A tryptophan on a helix of the DUF952 domain-containing protein from Litorimonas marked the site addressed by a 73-residue minibinder. Around it lay an isoleucine, methionines and a strand tyrosine, with charged side chains at the rim. All structures and binding outcomes described here were computed rather than measured, and however plausible, they remain predictions.

Target sequence: MSEIKIAYKILTQAEWGEFIQEMEFEGTELDFEDGFIHMSAEDQVQETLHTHFTGGGTLVIVKLSLERPELDIKWEESRNGEKFPHAYSKLTMDDVLSYRKLLPDRNGRYVFEVN

Starting binder sequence: MKSRKEQMIDFFKEKLKTSGLTDEQSETLIAKGVELFDLFSKFIRSLTSDADFYMFINDMFDAIALRIREAAQ

This is the structural model for those sequences.
């Protein structure tokens, strides 16, 4: 697969608010435990939502550029042997291209549609 | 014609009417909002629709307000 320059981070509204306030993002609680920021490629977002995010509230899906040279991005194997983008550096608001909010359906599931 | 910063300030003032924050906290919130607006000006300019602009400005308000309320506890 050619090098991908776009990734997505799935945040709660509280985590997004913290990102805005600090102008930078050092990771969710899980990211700190694992030692890197978990992200998803575009075609991985739906499975990540299905696997790890159910029964919650509104989520914020942040589209990120991976082009900034200070980002330490590694594509590493995770679930099913598939490689996922991991950031070993903090993210900044300059990395944010756009974001959207996803509400769960009646069953607590989220649907991510690529625009 | 109002600038995007002036539009944000107007939006903030309207939300503050029902926020339950004190006058001092409201002044702090507006000052922080102006600070963040200036720091995020490139991202804010990239928001091409009013809907996207006000979504972000509202998220900024909520983030700032939460921090102010937490500090008051």
């Amino acid at each position: 697969m050619s090098e991908i320059k776009i990734a997505y981070k799935i945040l709660t509204q509280a985590e997004w608010g913290e990102f805005i306030q600090e102008m930078e993002f050092e990771g969710t609680e899980l990211d700190f435990e694992d030692g890197f920021i978990h992200m998803s490629a575009e075609d991985q977002v739906q499975e990540t939502l299905h696997t790890h995010f159910t029964g919650g509230g509104t989520l914020v899906i942040v589209k990120l550029s991976l082009e900034r040279p200070e980002l330490d991005i590694k594509w590493e194997e995770s679930r099913n042997g598939e490689k996922f983008p991991h950031a070993y550096s903090k993210l900044t608001m300059d990395d944010v291209l756009s974001y959207r909010k996803l509400l769960p359906d009646r069953n607590g599931r989220y649907v991510f549609e690529v625009n | 014609m109002k600038s995007r910063k002036e539009q944000m300030i107007d939006f903030f003032k309207e939300k503050l009417k029902t926020s339950g924050l004190t006058d001092e906290q409201s002044e702090t919130l507006i000052a922080k909002g102006v600070e963040l607006f200036d720091l995020f000006s490139k991202f804010i300019r990239s928001l091409t629709s009013d809907a996207d602009f006000y979504m972000f400005i509202n998220d900024m308000f909520d983030a700032i307000a939460l921090r102010i309320r937490e500090a008051a506890q």

At the start, the binder's second helix laid Leu39, Phe40 and Phe43 across a largely nonpolar surface formed by target Ile20, Met23, Met93, Val96 and Tyr99. Its third helix brought Met55, Phe56 and Asp59 to the region of target Trp16 and Tyr99, and placed Ala63 and Arg67 near target Gln21.

Round 1 tested F43E+F56M, which scored far below the starting design. Binder Phe43 had rested against target Met93, Val96 and Tyr99, and binder Phe56 against target Trp16, Ile20, Met93 and Tyr99. The variant could not be placed reliably on the target. Putting a carboxylate on a nonpolar surface and removing a neighbouring ring could each have been costly, but their effects were not separated.

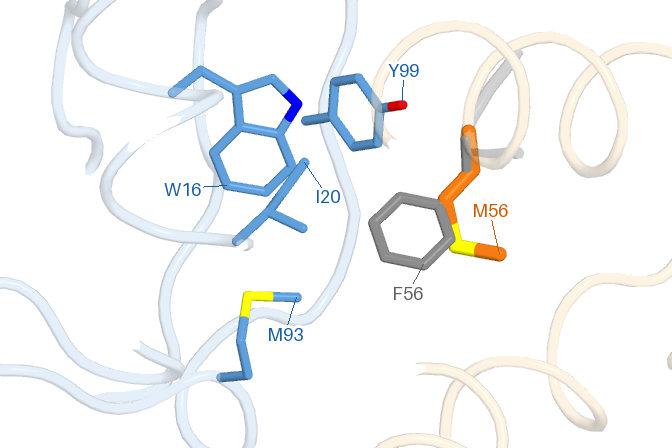
F56M laid onto the earlier design's pose, with the old side chain in gray, the new one in orange and target Trp16, Ile20, Met93 and Tyr99 in blue. In every panel, a dashed line is a polar contact in that particular model; only those that persist from model to model count as bonds in the text.

In round 2, F40L+D59Y also scored far below the start. Binder Phe40 had covered target Ile20, Met23 and Met93, while binder Asp59 had hydrogen-bonded to target Trp16 and Tyr99 and formed a salt bridge with target Lys101. No dependable binding mode emerged. Leucine offers less surface than phenylalanine, and tyrosine lacks the charge to pair with lysine, so either mutation may have contributed.

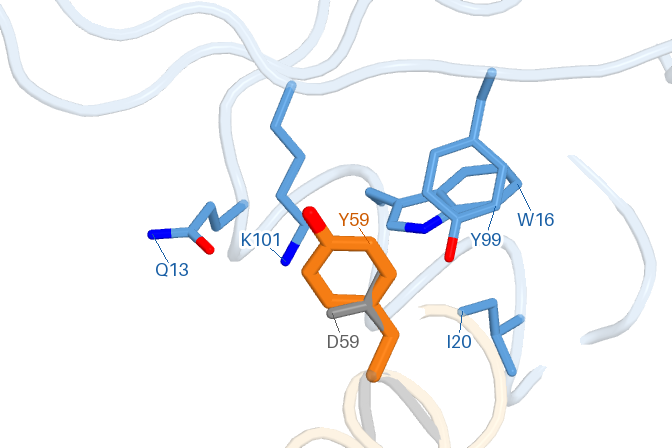
D59Y laid onto the earlier design's pose, beside target Gln13, Trp16, Ile20, Tyr99 and Lys101.

F40M+A63Y followed in round 3 and scored far below the start. Binder Met40 kept the partners of the phenylalanine. On the third helix, Tyr63 retained alanine's contacts with target Gly17 and Gln21, reached Trp16 and Ile20, and hydrogen-bonded to the backbone of target Gln13. However, binder Asp59 lost its hold on target Trp16, and binder Arg67 its salt bridge to target Glu18. The large ring may have disturbed its neighbours, although a cost from Met40 could not be excluded.

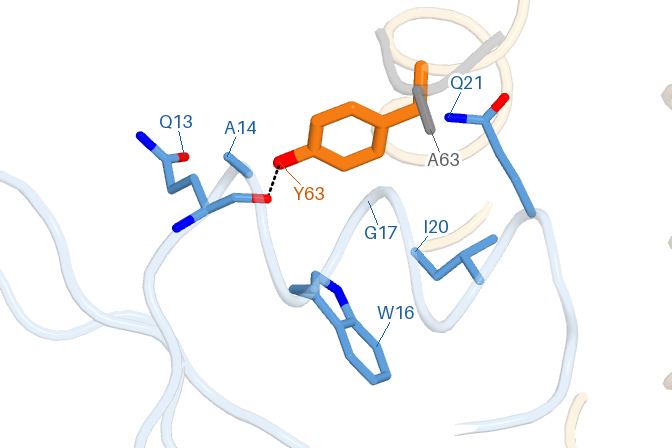
A63Y with target Gln13, Ala14, Trp16, Gly17, Ile20 and Gln21.

Round 4 made the single mutation L39Q, which scored above the start and became the best design so far. Leucine and glutamine both leaned from the second helix onto target Met23, so the contacts did not explain the gain.

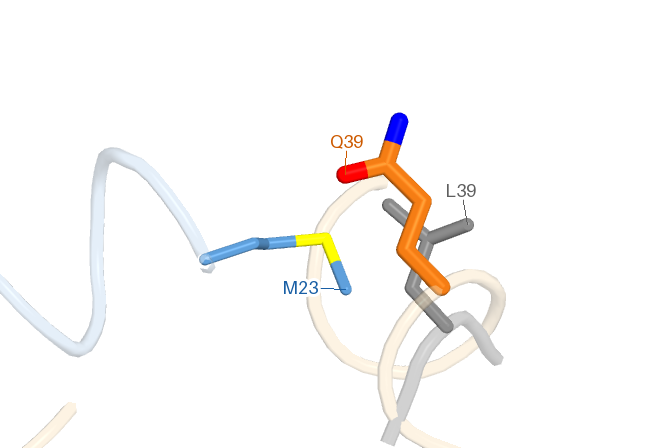
L39Q beside target Met23.

With Gln39 carried forward, round 5 tried F43H+D59E and scored far below the best design so far. The model found no convincing placement for it. Histidine offered a smaller, more polar ring to target Met93, Val96 and Tyr99. Glutamate kept the charge facing target Lys101 but added a methylene, which could have misaligned the hydrogen bonds to target Trp16 and Tyr99. Neither change was tested alone.

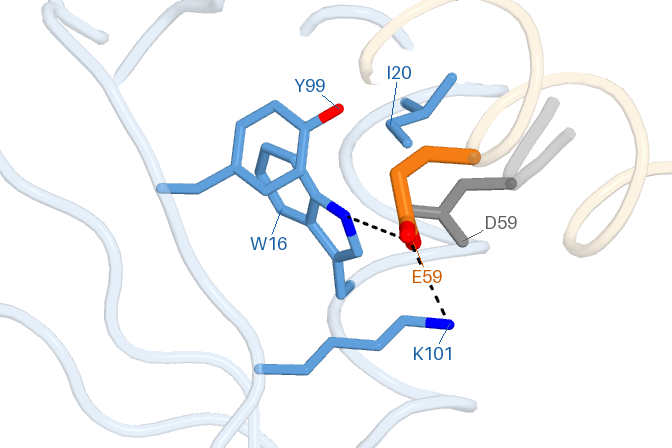
D59E with target Trp16, Ile20, Tyr99 and Lys101.

D59W, alone in round 6, scored far below the best design so far. Replacing this one binder aspartate was enough to leave the complex without a reliable arrangement. A small carboxylate can accept hydrogen bonds from an indole NH and a phenolic hydroxyl while pairing with a lysine. A bulky, neutral tryptophan presumably could not serve target Trp16, Tyr99 and Lys101 in that way.

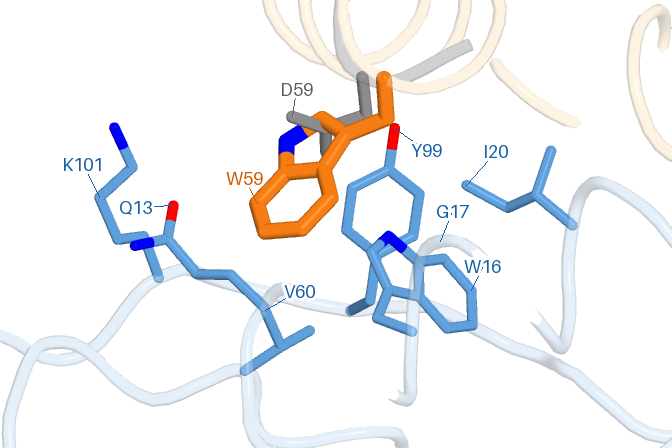
D59W among target Gln13, Trp16, Gly17, Ile20, Val60, Tyr99 and Lys101.

Round 7 introduced Q39E+D59N, and the pair scored far below the best design so far. Both mutations nearly preserved shape, yet the binder's position became uncertain. One added a charge beside target Met23, and the other removed the charge that had paired with target Lys101. Charge therefore seemed a likelier cause than size, though the loss could not be assigned to one position.

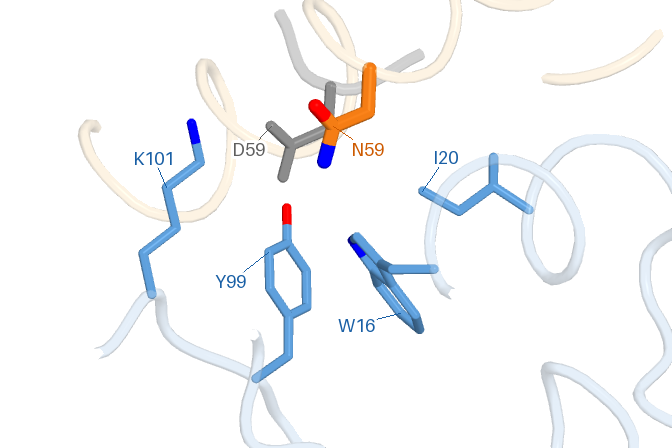
D59N with target Trp16, Ile20, Tyr99 and Lys101.

In round 8, F40N+K42Y scored above the best design so far, and both second-helix mutations were carried forward. Binder Asn40 still met target Met23 but gave up phenylalanine's contacts with Ile20 and Met93. Binder Lys42 had only grazed target Asp94, and Tyr42 found no lasting partner. These diminished contacts did not account for the improvement, and neither mutation could be credited alone.

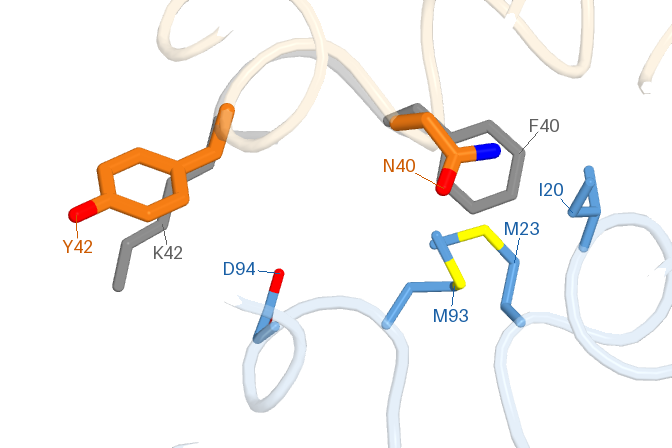
F40N+K42Y with target Ile20, Met23, Met93 and Asp94.

The mutation in round 9, R67Y, scored below the best design so far. Near the end of the third helix, binder Arg67 had formed salt bridges with target Glu18 and Glu22 and lain against Gln21. Tyrosine merely brushed target Gln21. Losing the charge pairing along this acidic rim was a plausible cause.

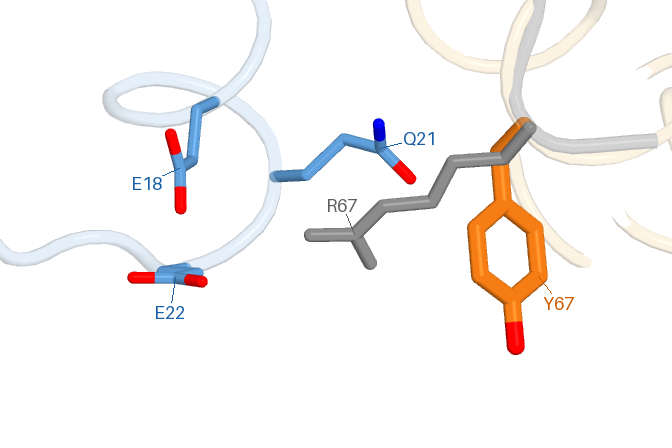
R67Y facing target Glu18, Gln21 and Glu22.

Round 10 brought N40W+Y42K, which scored above the best design so far and replaced it. Where asparagine had reached only target Met23, binder Trp40 spread over target Trp16, Phe19, Ile20, Met23, Met93 and Val96, and hydrogen-bonded to the backbone of Ile20. The restored binder Lys42 again skimmed target Asp94. Nearby, target Met93 lost binder Phe43 and Phe56 as partners and gained Gln39, while binder Met60 settled against target Ile20.

This design differed from that of round 4 only at position 40, so the two successive gains favored tryptophan over the original phenylalanine. The indole probably suited the site by combining a broad nonpolar face with an NH able to reach a backbone carbonyl.

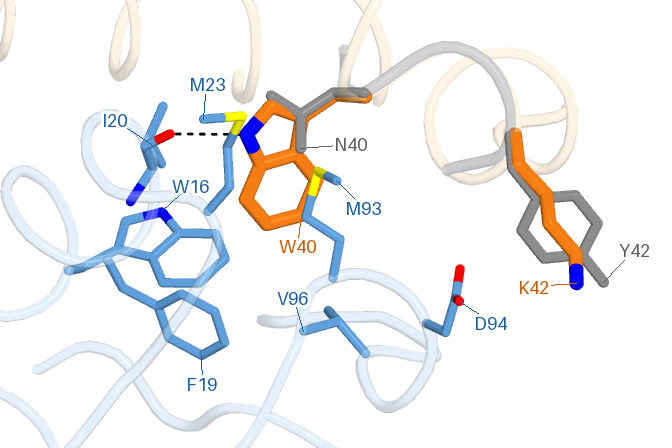
N40W+Y42K with target Trp16, Phe19, Ile20, Met23, Met93, Asp94 and Val96.

F43I, in round 11, scored far below the best design so far. Binder Phe43 had lain against target Val96 and Tyr99, whereas isoleucine met Val96 and Leu97. The change spread to the third helix: binder Met55 lost its backbone hydrogen bond with target Tyr99, and binder Asp59 lost its hydrogen bond to target Trp16 and its packing against Tyr99. The flat ring apparently helped seat the binder around that tyrosine in a way the shorter, branched side chain could not.

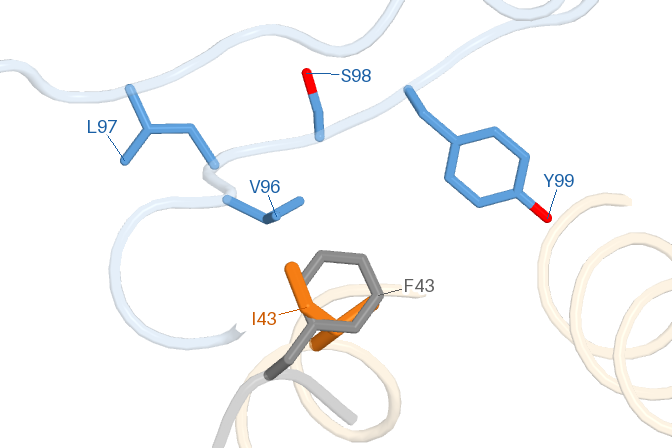
F43I beside target Val96, Leu97, Ser98 and Tyr99.

Round 12 tested D59F, which scored below the best design so far. Binder Phe59 made contact with target Gln13, Trp16, Val60, Tyr99 and Lys101, but aspartate's hydrogen bonds and salt bridge were gone. A backbone hydrogen bond with target Tyr99 also passed from binder Met55 to Asp52. Wider packing seemed a poor substitute for well-matched polar interactions.

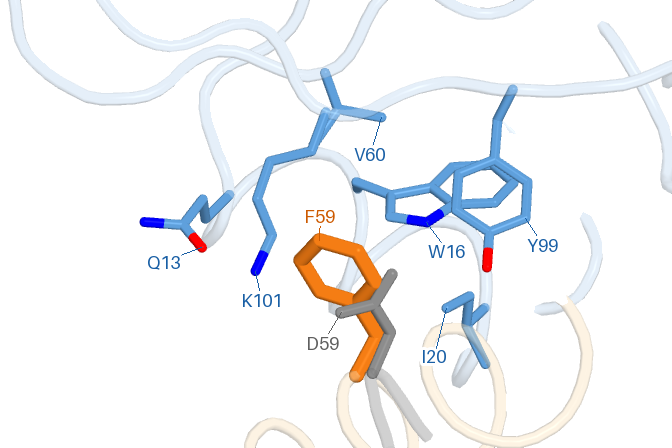
D59F among target Gln13, Trp16, Val60, Tyr99 and Lys101.

In round 13, R67V scored about level with the best design so far and was not kept. Binder Arg67 had lain against target Gln21 and paired with Glu22, while valine only grazed Gln21. Unlike in round 9, the arginine had no bridge to target Glu18 to lose. That might explain the milder result, as might the difference between valine and tyrosine.

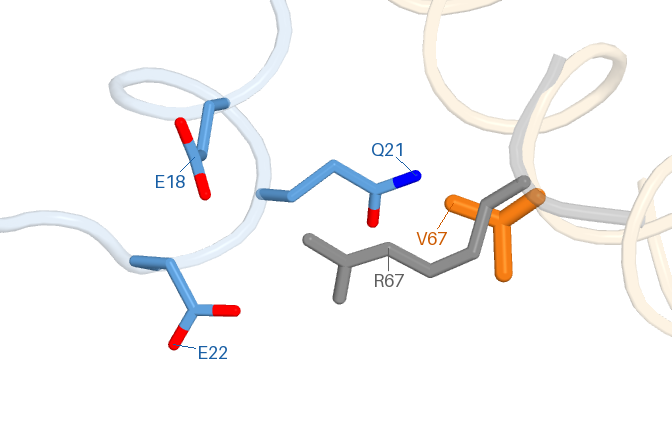
R67V facing target Glu18, Gln21 and Glu22.

F56W+D59F, the pair in round 14, scored far below the best design so far. Binder Phe56 had fitted against target Trp16, Ile20 and Tyr99, with a backbone hydrogen bond to the tyrosine, and the variant had no trustworthy docked position. Because D59F alone had kept such a position and cost less, the further damage pointed to F56W, at least in this pairing. The larger ring may have crowded the space.

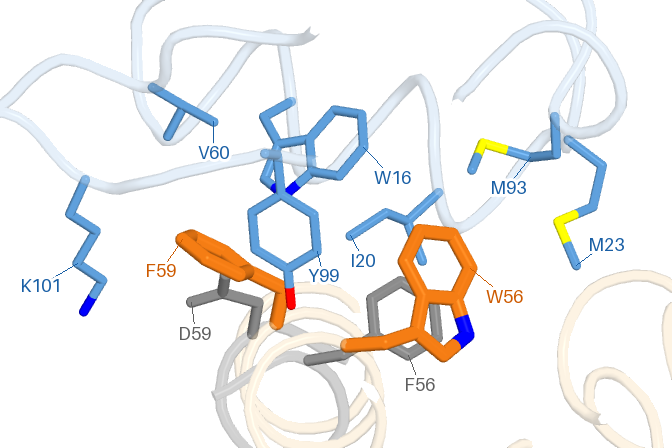
F56W+D59F with target Trp16, Ile20, Met23, Val60, Met93, Tyr99 and Lys101.

Round 15 tried I64G, which scored on a par with the best design so far. Isoleucine and glycine alike made only glancing contact with target Gln21, consistent with a peripheral position on the third helix. Binder Ala63 lost its backbone hydrogen bond to that glutamine without evident cost. The binder kept Ile64.

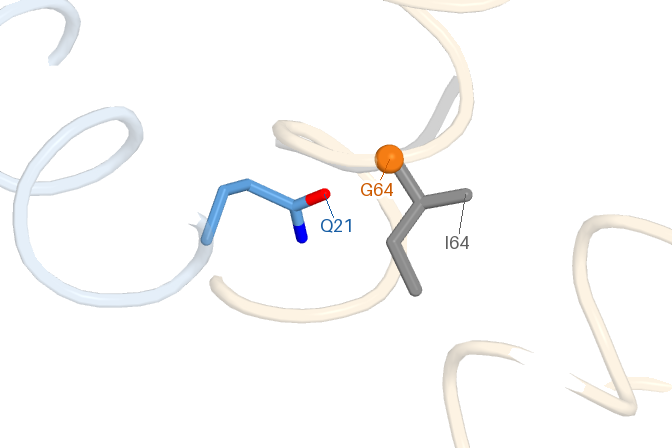
I64G near target Gln21.

With Q39M in round 16, the variant scored about even with the best design so far, and glutamine stayed. Both side chains rested on target Met23 and Met93. Since nonpolar methionine served as well, glutamine's earlier advantage over leucine was hard to attribute to polarity. A flexible, unbranched chain may have been what mattered, though the neighbouring residue had changed in between.

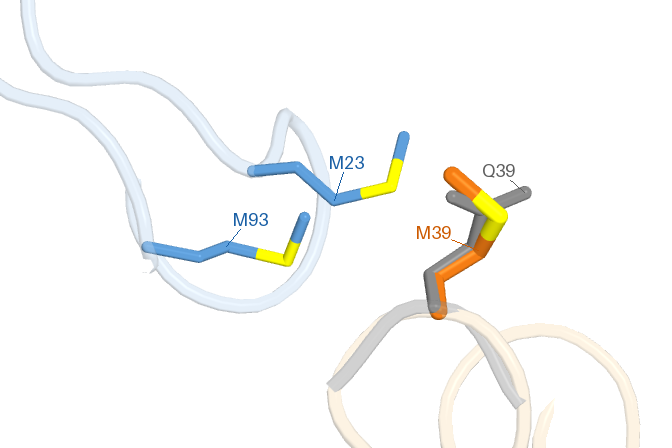
Q39M beside target Met23 and Met93.

M60G, in round 17, scored much the same as the best design so far and was not adopted. Binder Met60 had pressed against target Ile20, which glycine scarcely reached. Target Met93 returned from binder Gln39 and Trp40 to Phe43 and Phe56, and Trp40 also lost touch with target Phe19. The regained packing may have offset the losses.

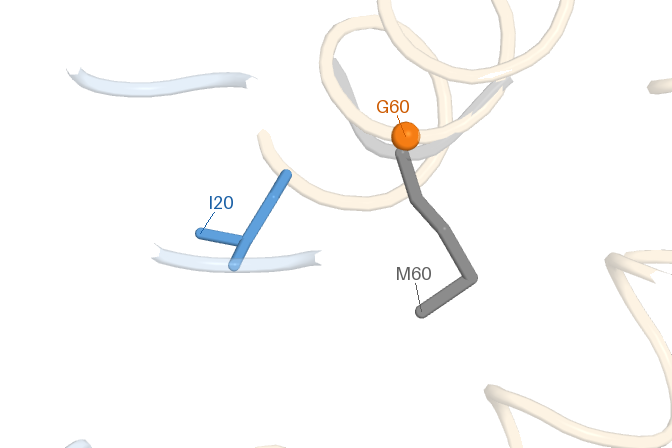
M60G near target Ile20.

The best design overall was that of round 10, which carried L39Q+F40W relative to the start. It scored far above the starting design, and its interface was predicted with confidence.

Final binder sequence: MKSRKEQMIDFFKEKLKTSGLTDEQSETLIAKGVELFDQWSKFIRSLTSDADFYMFINDMFDAIALRIREAAQ

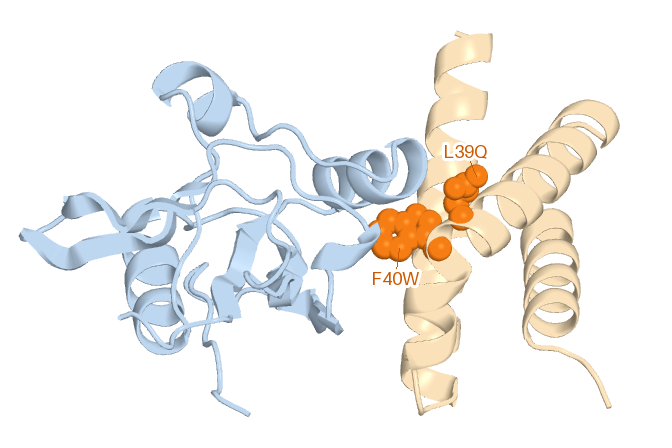
The whole final complex, with the target in pale blue, the binder in pale orange and the side chains changed by L39Q+F40W as orange spheres.

The predictions favored a binder that set a small acidic residue beside a cluster of aromatic rings. Aspartate at binder position 59 matched target Trp16, Tyr99 and Lys101, and every variant lacking it fell behind, although only the tryptophan and phenylalanine replacements were tested alone. Tryptophan was preferred at position 40, where it covered the nonpolar patch around target Ile20, Met23 and Met93 and bonded to the backbone. Phenylalanines at 43 and 56 suited the surface around target Tyr99, and glutamine or methionine at 39 suited target Met23.

At the margins, binder positions 60 and 64 each tolerated glycine, and position 67 accepted arginine or valine, while tyrosine there fared worse in an earlier design. For predicted binding, the clearest things to avoid were an aromatic ring at 59 and isoleucine at 43. Paired mutations also cautioned, less directly, against polar residues at 43, methionine or tryptophan at 56, and a bulky ring in place of the binder's Ala63.